Single replacements in a nanobody against SinR

The target is the bacterial HTH-type transcriptional regulator SinR: MSNNFYTLLGKKIFCLRKSQKLSREKFAEIAGINDYYLGEIERGEKKASIDILLKISKTLNIKIHELLNLE

The starting nanobody, numbered sequentially along its chain: QVQLQESGGGLVQAGGSLRLSCAASGTISSDDILGWYRQAPGKEREFVAAIIGGRIKIYADSVKGRFTISRDNAKNTVYLQMNSLKPEDTAVYYCAVIVFYSGYDDVRYYWGQGTQVTVSS

Folding the sequences together gives this model.
Amino acid sequence: MSNNFYTLLGKKIFCLRKSQKLSREKFAEIAGINDYYLGEIERGEKKASIDILLKISKTLNIKIHELLNLE
Amino acid sequence: QVQLQESGGGLVQAGGSLRLSCAASGTISSDDILGWYRQAPGKEREFVAAIIGGRIKIYADSVKGRFTISRDNAKNTVYLQMNSLKPEDTAVYYCAVIVFYSGYDDVRYYWGQGTQVTVSS
């Protein structure tokens, strides 16, 4: 598979954030995570820890297993 | 460069259905986000739906359960099936390709020209 799990996850996070009409800066503020790190995650450049993914899923108002389901 | 052409818009009564098509020309990566946005008069362009990697589908809350995005691999075409249409869905609908460039500086949007959807009550 040429696609990387973190690449697809990052793009999913980007789209979910956009669907909630939140800028990266505002989303990061609400989630309590670093704005630059969120940018790296959305671009697939970092493997977010489970702790960070829990913060992202709570801010998106979805379960973490829904966030991580890339099927 | 990517060029996009929407079709399938029109006038429909509330409760009706429409299917929008977006034909893409040029190179589109399997990783690219293909999506639909809409803009009602006097409002900002807003996200409607996206398909990522040909399989991951994301919807705005306002359309969830009513709209379905899909992609035809053979035709390089993305579709938006719109069911149970409401007057609030009236807008110009834009197809988009969203590209994350290797320079990591930018997210780049490629837009179609738009197709009008009008839902009468």
């Amino acid at each position: 598979m040429s696609n990387n799990f973190y690449t697809l996850l990052g793009k999913k996070i980007f789209c979910l954030r956009k669907s909630q009409k939140l800028s990266r800066e505002k989303f990061a503020e609400i989630a309590g995570i670093n704005d630059y790190y969120l940018g790296e995650i959305e671009r697939g450049e970092k493997k977010a820890s489970i702790d960070i993914l829990l913060k992202i899923s709570k801010t998106l108002n979805i379960k973490i297993h829904e966030l991580l389901n890339l099927e | 460069q990517v060029q996009l052409q929407e079709s399938g818009g029109g006038l429909v009564q509330a409760g009706g259905s429409l299917r929008l098509s977006c034909a893409a020309s040029g190179t589109i990566s399997s990783d690219d986000i293909l999506g639909w946005y809409r803009q009602a008069p006097g409002k900002e362009r807003e996200f409607v739906a996206a398909i990522i990697g040909g399989r991951i589908k994301i919807y705005a809350d306002s359309v969830k359960g009513r709209f379905t995005i899909s992609r035809d691999n053979a035709k390089n075409t993305v579709y938006l099936q719109m069911n149970s249409l409401k007057p609030e869905d009236t807008a110009v609908y834009y197809c988009a390709v969203i590209v994350f460039y290797s320079g990591y500086d930018d997210v780049r949007y490629y837009w179609g020209q738009g197709t009008q959807v009008t839902v009468s009550s």

All structures here are computed, and every effect on binding is a prediction drawn from them, not a measurement.

Serine in place of Gly53, against the starting design as reference: a large predicted advantage to the reference. This CDR2 glycine makes no steady target contact, yet with serine the nanobody finds no reliable binding position. The loop may need glycine's backbone freedom or its lack of a side chain.

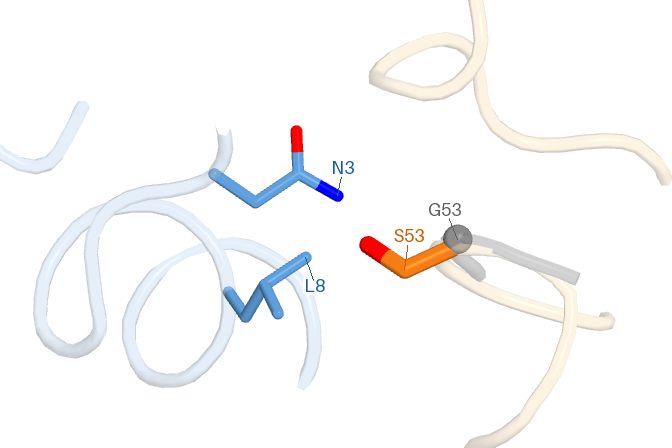
Serine in place of Gly53, overlaid on the earlier pose near target Asn3 and Leu8, with the old side chain gray, the new one orange and target residues blue. Here and below, any dashes link polar atoms that lie close in one sampled model; the discussion ignores those that don't recur across predictions.

The computed verdict on phenylalanine in place of Ile33 is sharply reduced binding. In the reference, this CDR1 isoleucine rests against target Lys11, Phe14 and Cys15, while the variant has no dependable placement. An aromatic ring is probably too bulky for this stretch of helix.

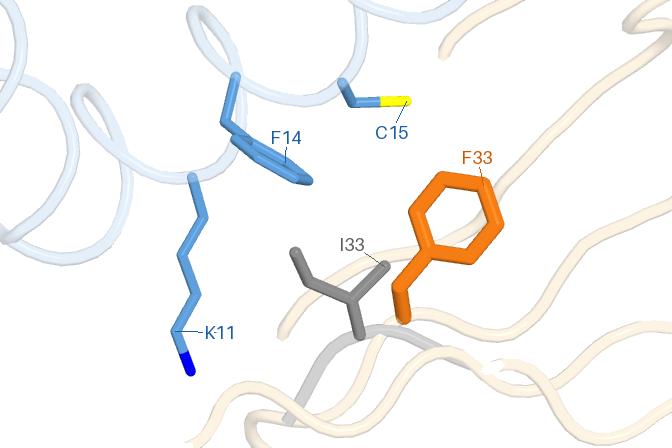
Phenylalanine in place of Ile33, with target Lys11, Phe14 and Cys15.

What tryptophan in place of Tyr109 does to predicted binding is essentially nothing. The CDR3 tyrosine only grazes target Phe14 and Lys18, and the larger ring packs against both. However, the salt bridge from binder Glu46 to target Lys21 disappears, which may cancel the gain.

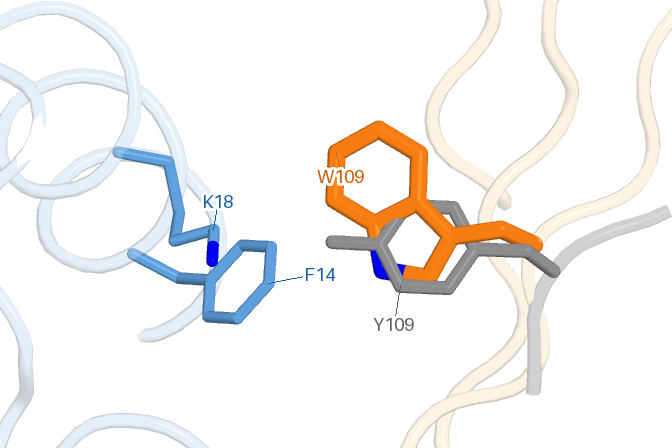
Tryptophan in place of Tyr109, with target Phe14 and Lys18.

Asparagine in place of Ile33 yields a binder expected to grip the target about as firmly as the reference. Asparagine keeps target Lys11 but lets go of Phe14 and Cys15. Binder Asp31 loses its backbone hydrogen bond to target Lys11, and binder Ile52 and Ile98 lose their packing on target Lys12 and Phe14, respectively. A new hydrogen bond from binder Ser102 to target Glu45 may partly compensate. Size seems to matter more than polarity at position 33.

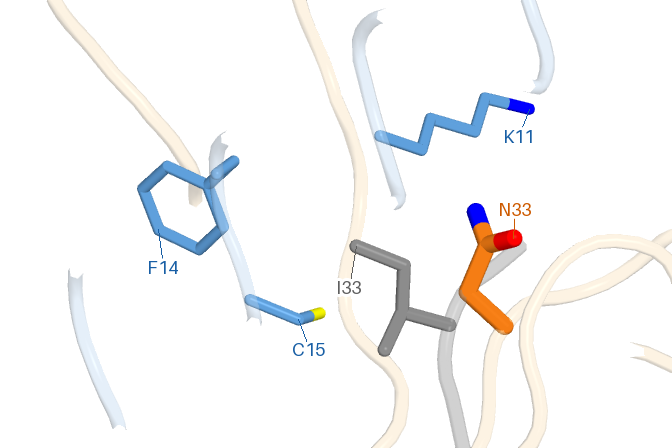
Asparagine in place of Ile33, with target Lys11, Phe14 and Cys15.

With arginine in place of Tyr59, the modelled binder may well bind far less avidly. The CDR2 tyrosine merely brushes target Ser19, so the contacts do not explain why the variant has no convincing pose. Added positive charge near a lysine-rich surface is one possible cause.

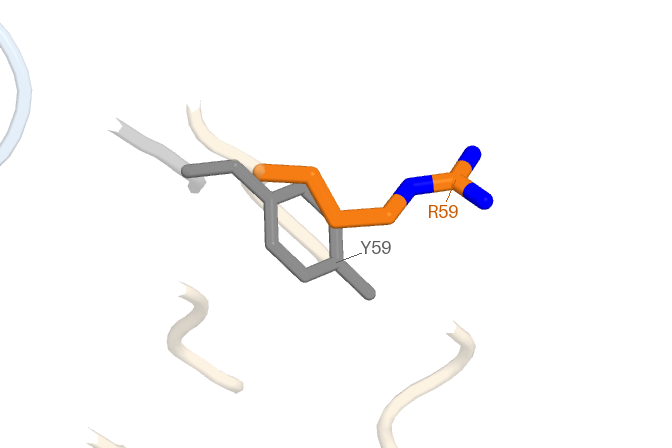
Arginine in place of Tyr59, with no target residue close enough to draw.

It would seem that glutamine in place of Ile52 leaves predicted affinity lower. The CDR2 isoleucine lies against target Lys11, Lys12 and Cys15, and no trustworthy complex emerges with glutamine. Lysine stems are hydrocarbon, so together with the cysteine they likely offer a greasy patch that suits an amide poorly.

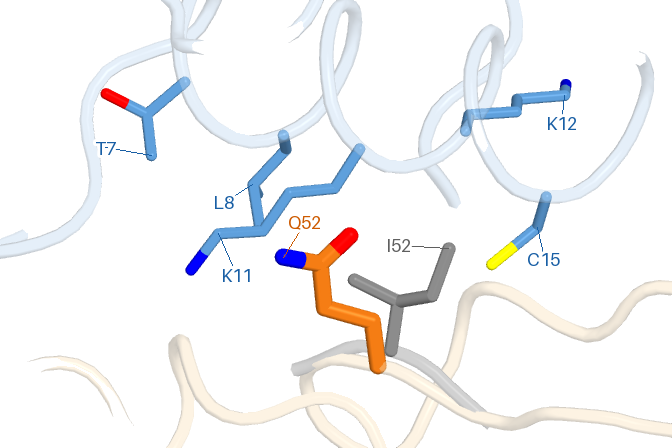
Glutamine in place of Ile52, overlaid on the earlier pose with target Thr7, Leu8, Lys11, Lys12 and Cys15.

Tyrosine in place of Ile56 versus the reference: the predicted advantage goes to the reference, by a wide margin. This CDR2 isoleucine nestles among target Leu8, Lys12 and Leu70, whereas the variant's position on the target is uncertain. The site appears to fit a branched aliphatic group better than a long, flat ring.

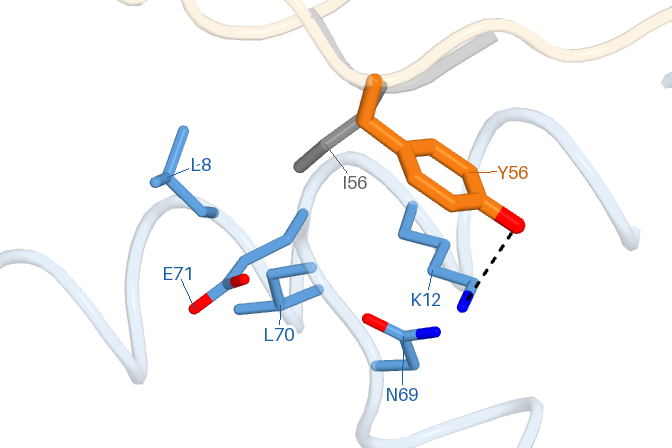
Tyrosine in place of Ile56, with target Leu8, Lys12, Asn69, Leu70 and Glu71.

The verdict on lysine in place of Ile33 is greatly reduced binding in the model. Isoleucine's packing on target Lys11, Phe14 and Cys15 gives way to an unresolved pose. Like phenylalanine, lysine may reach too far, and it would also bring positive charge beside target Lys11.

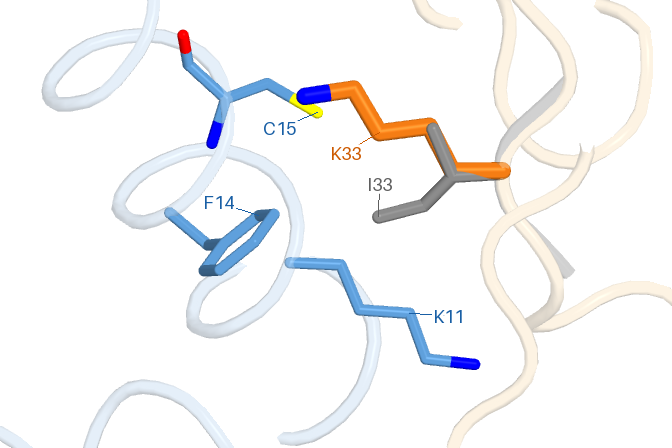
Lysine in place of Ile33, overlaid on the earlier pose with target Lys11, Phe14 and Cys15.

What alanine in place of Ser30 does to predicted binding is improve it, and this variant becomes the reference. Neither residue at this CDR1 position keeps steady contact with the target. Elsewhere, the binder's framework Phe47 gains packing on target Cys15. The benefit is presumably indirect, perhaps a small change in how the nanobody sits.

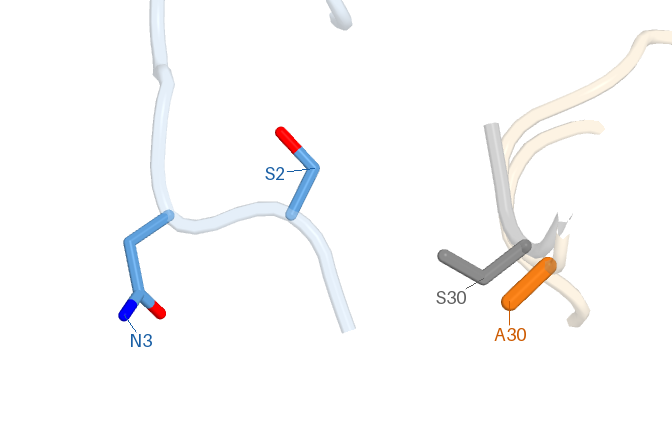
Alanine in place of Ser30, with target Ser2 and Asn3.

Aspartate in place of Tyr59 yields a binder computed to hold the target about as firmly as the reference, which stays. The pose is different, though. Where tyrosine skims target Ser19, position 59 now makes a backbone hydrogen bond to target Tyr6 and a salt bridge with target Lys47. Acid fares better than arginine here, but the shifted pose says little about the original site.

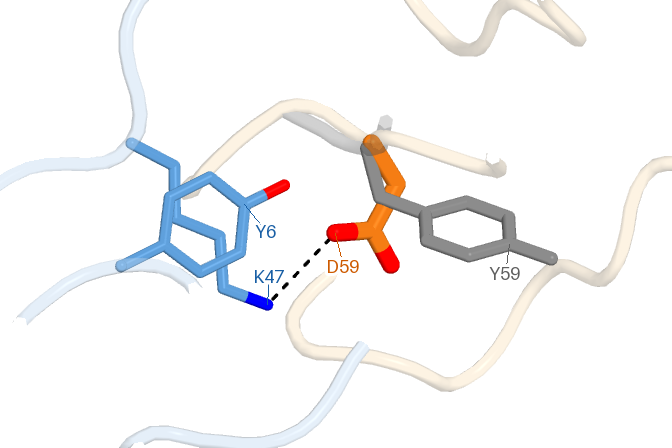
Aspartate in place of Tyr59, with the old binder overlaid on the new pose beside target Tyr6 and Lys47.

With leucine in place of Ile58, the binder is predicted to bind much less avidly. The CDR2 isoleucine packs against target Lys12, Cys15 and Leu16, but its isomer produces no credible arrangement. Since the two are equal in size and similarly hydrophobic, shape is the likely cause: leucine branches one carbon farther from the backbone.

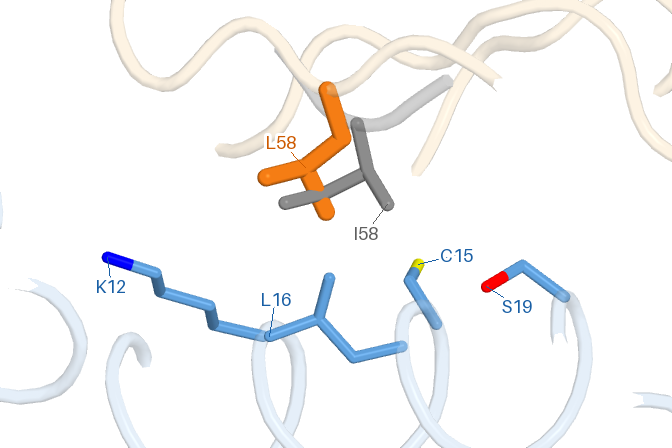
Leucine in place of Ile58, with target Lys12, Cys15, Leu16 and Ser19.

It would seem that valine in place of Ile58 leaves computed affinity higher, so this variant is the new reference, with Ala30 retained. Valine gives up target Lys12 but keeps Cys15 and Leu16, and binder Asp31 gains packing on target Leu8. Valine shares isoleucine's branching at the beta carbon, and being shorter may let the surfaces settle together.

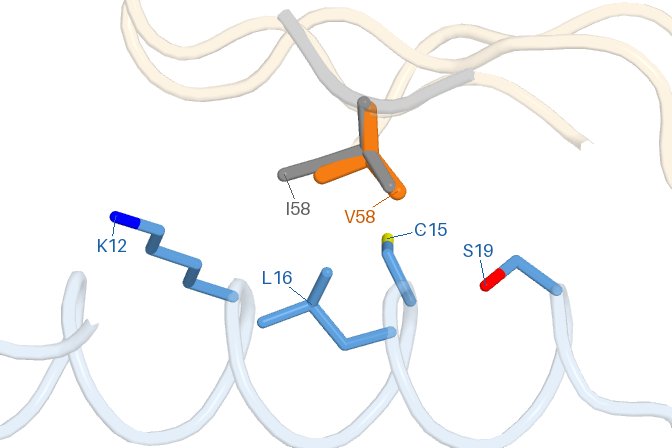
Valine in place of Ile58, with target Lys12, Cys15, Leu16 and Ser19.

Proline in place of Ile56 against the reference: predicted binding strongly favors the reference. No well-defined complex replaces isoleucine's fit against target Leu8, Lys12 and Leu70. Proline has less reach and constrains the backbone. Taken with tyrosine, this suggests a site that is particular about shape.

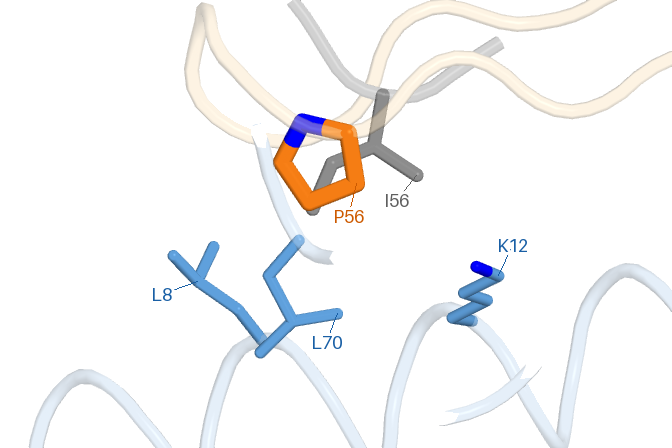
Proline in place of Ile56, with target Leu8, Lys12 and Leu70.

The predicted verdict on valine in place of Ile33 is roughly unchanged binding, and isoleucine stays. Like asparagine, valine touches target Lys11 without reaching Phe14 or Cys15. Those contacts seem dispensable, so the position apparently tolerates compact side chains while rejecting longer or bulkier ones.

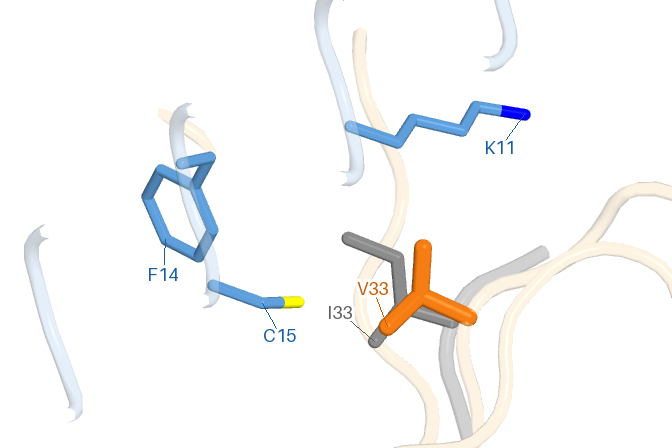
Valine in place of Ile33, with target Lys11, Phe14 and Cys15.

What arginine in place of Gly53 does to modelled binding is reduce it steeply. In the current reference, the glycine lightly touches target Leu8. The variant adopts another pose, with arginine against target His65. As with serine, the original arrangement seems unable to accommodate a side chain here.

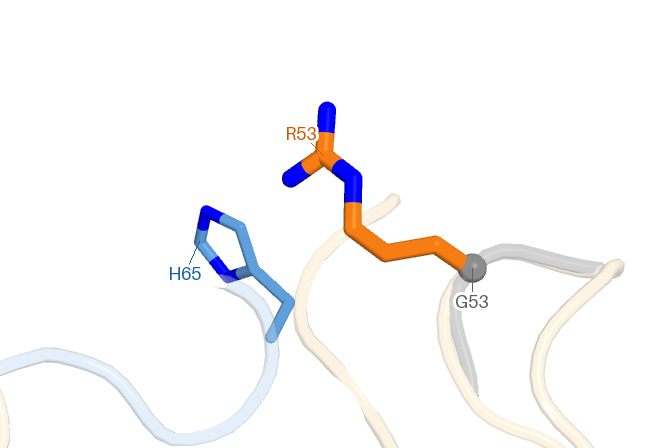
Arginine in place of Gly53, with the old binder overlaid on the new pose beside target His65.

Glutamine in place of Ala50 yields a binder expected to grip far less firmly than the reference. The CDR2 alanine just reaches target Cys15, and the variant has no settled binding mode. Binder Ile33, Phe47, Ile52 and Val58 already surround that cysteine, probably leaving little room for a longer polar group.

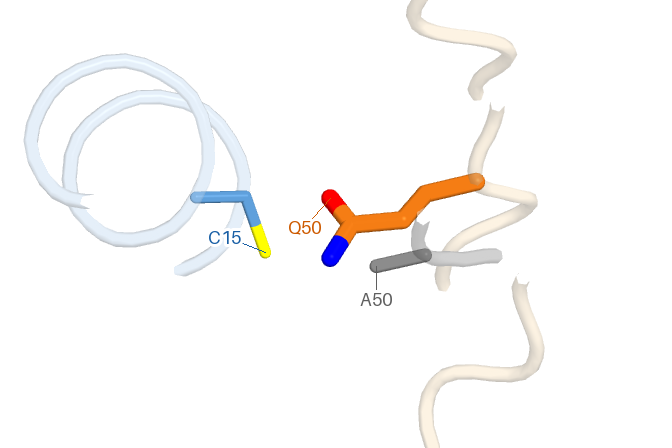
Glutamine in place of Ala50, with target Cys15.

With proline in place of Val107, the binder may well bind more avidly according to the prediction, and the variant becomes the reference. Both residues pack on target Phe14, but neighboring CDR3 contacts rearrange. Binder Asp106 takes over the salt bridge with target Arg24 from binder Asp105, which gains a backbone hydrogen bond to target Arg43. The backbone hydrogen bond between binder Gly103 and target Glu45 is lost. Proline may steady the loop in a shape that presents both acids to the arginines.

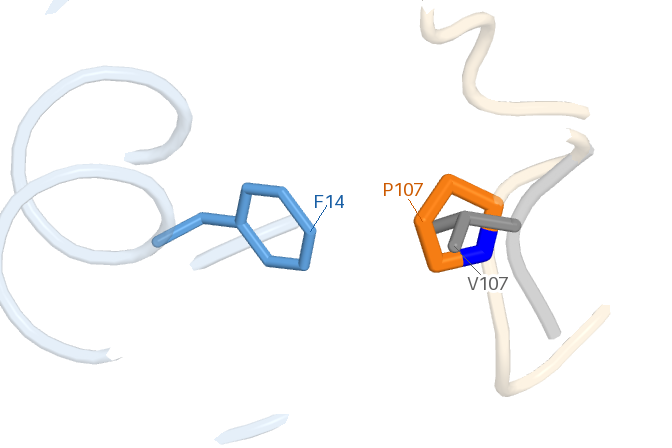
Proline in place of Val107, with target Phe14.

It would seem that leucine in place of Asp105 leaves predicted affinity far lower. This CDR3 aspartate holds target Arg43 through a salt bridge and a backbone hydrogen bond, and with leucine the docking becomes unreliable. Leucine cannot pair with the arginine's charge, which likely unsettles the loop.

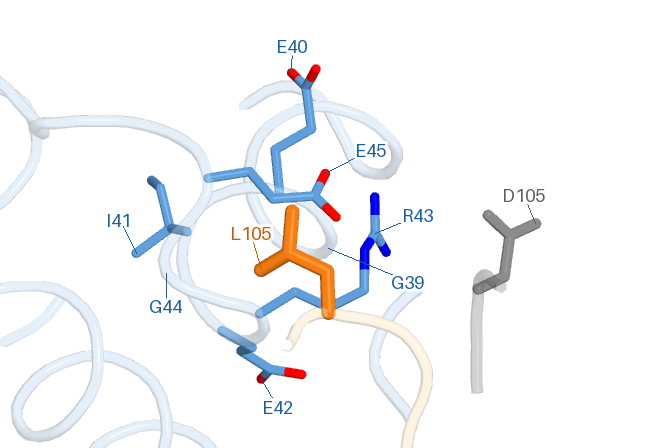
Leucine in place of Asp105, overlaid on the earlier pose with target Gly39 through Glu45, including Arg43.

The best design overall carries Ala30, Val58 and Pro107. It is predicted to bind far better than the start, with a confidently modelled interface.

Its sequence: QVQLQESGGGLVQAGGSLRLSCAASGTISADDILGWYRQAPGKEREFVAAIIGGRIKVYADSVKGRFTISRDNAKNTVYLQMNSLKPEDTAVYYCAVIVFYSGYDDPRYYWGQGTQVTVSS

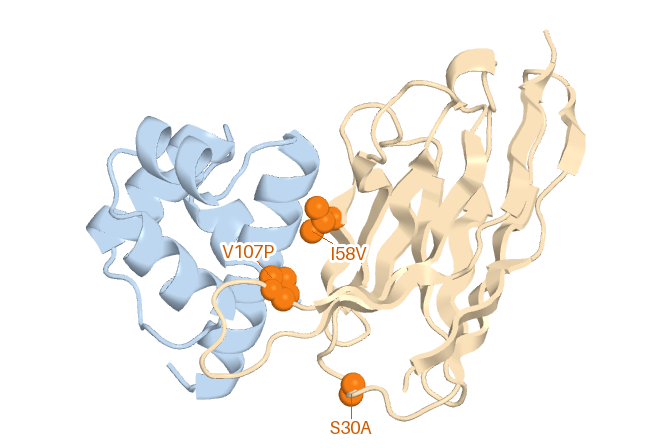
The final complex, with the target pale blue, the binder pale orange and side chains that differ from the start as orange spheres.

The predictions favor closely fitted, nonpolar coverage of the target's helical face from Leu8 to Ser19. On the binder, that means isoleucine at 52 against target Lys11, Lys12 and Cys15, and isoleucine at 56 against target Leu8, Lys12 and Leu70. They also favor a compact residue at 33 and a short, beta-branched valine at 58 over target Cys15 and Leu16. Binder Phe47 adds cover near that cysteine, while binder Ile98, Phe100 and Pro107 gather around target Phe14.

Around this core, the favored design pairs binder acids with target bases: Glu46 with Lys21, Asp105 with Arg43, and Asp106 with Arg24. Of these, only Asp105 is tested by replacement. Binder Asp31 and Arg55 add hydrogen bonds to target Lys11 and the Leu70 backbone, respectively.

The predictions favor keeping binder positions 30, 50 and 53 small, with glycine at 53. They argue against long or bulky residues at 33, glutamine at 50 or 52, tyrosine or proline at 56, leucine at 58, arginine at 59, and trading the acid at 105 for a hydrophobic group.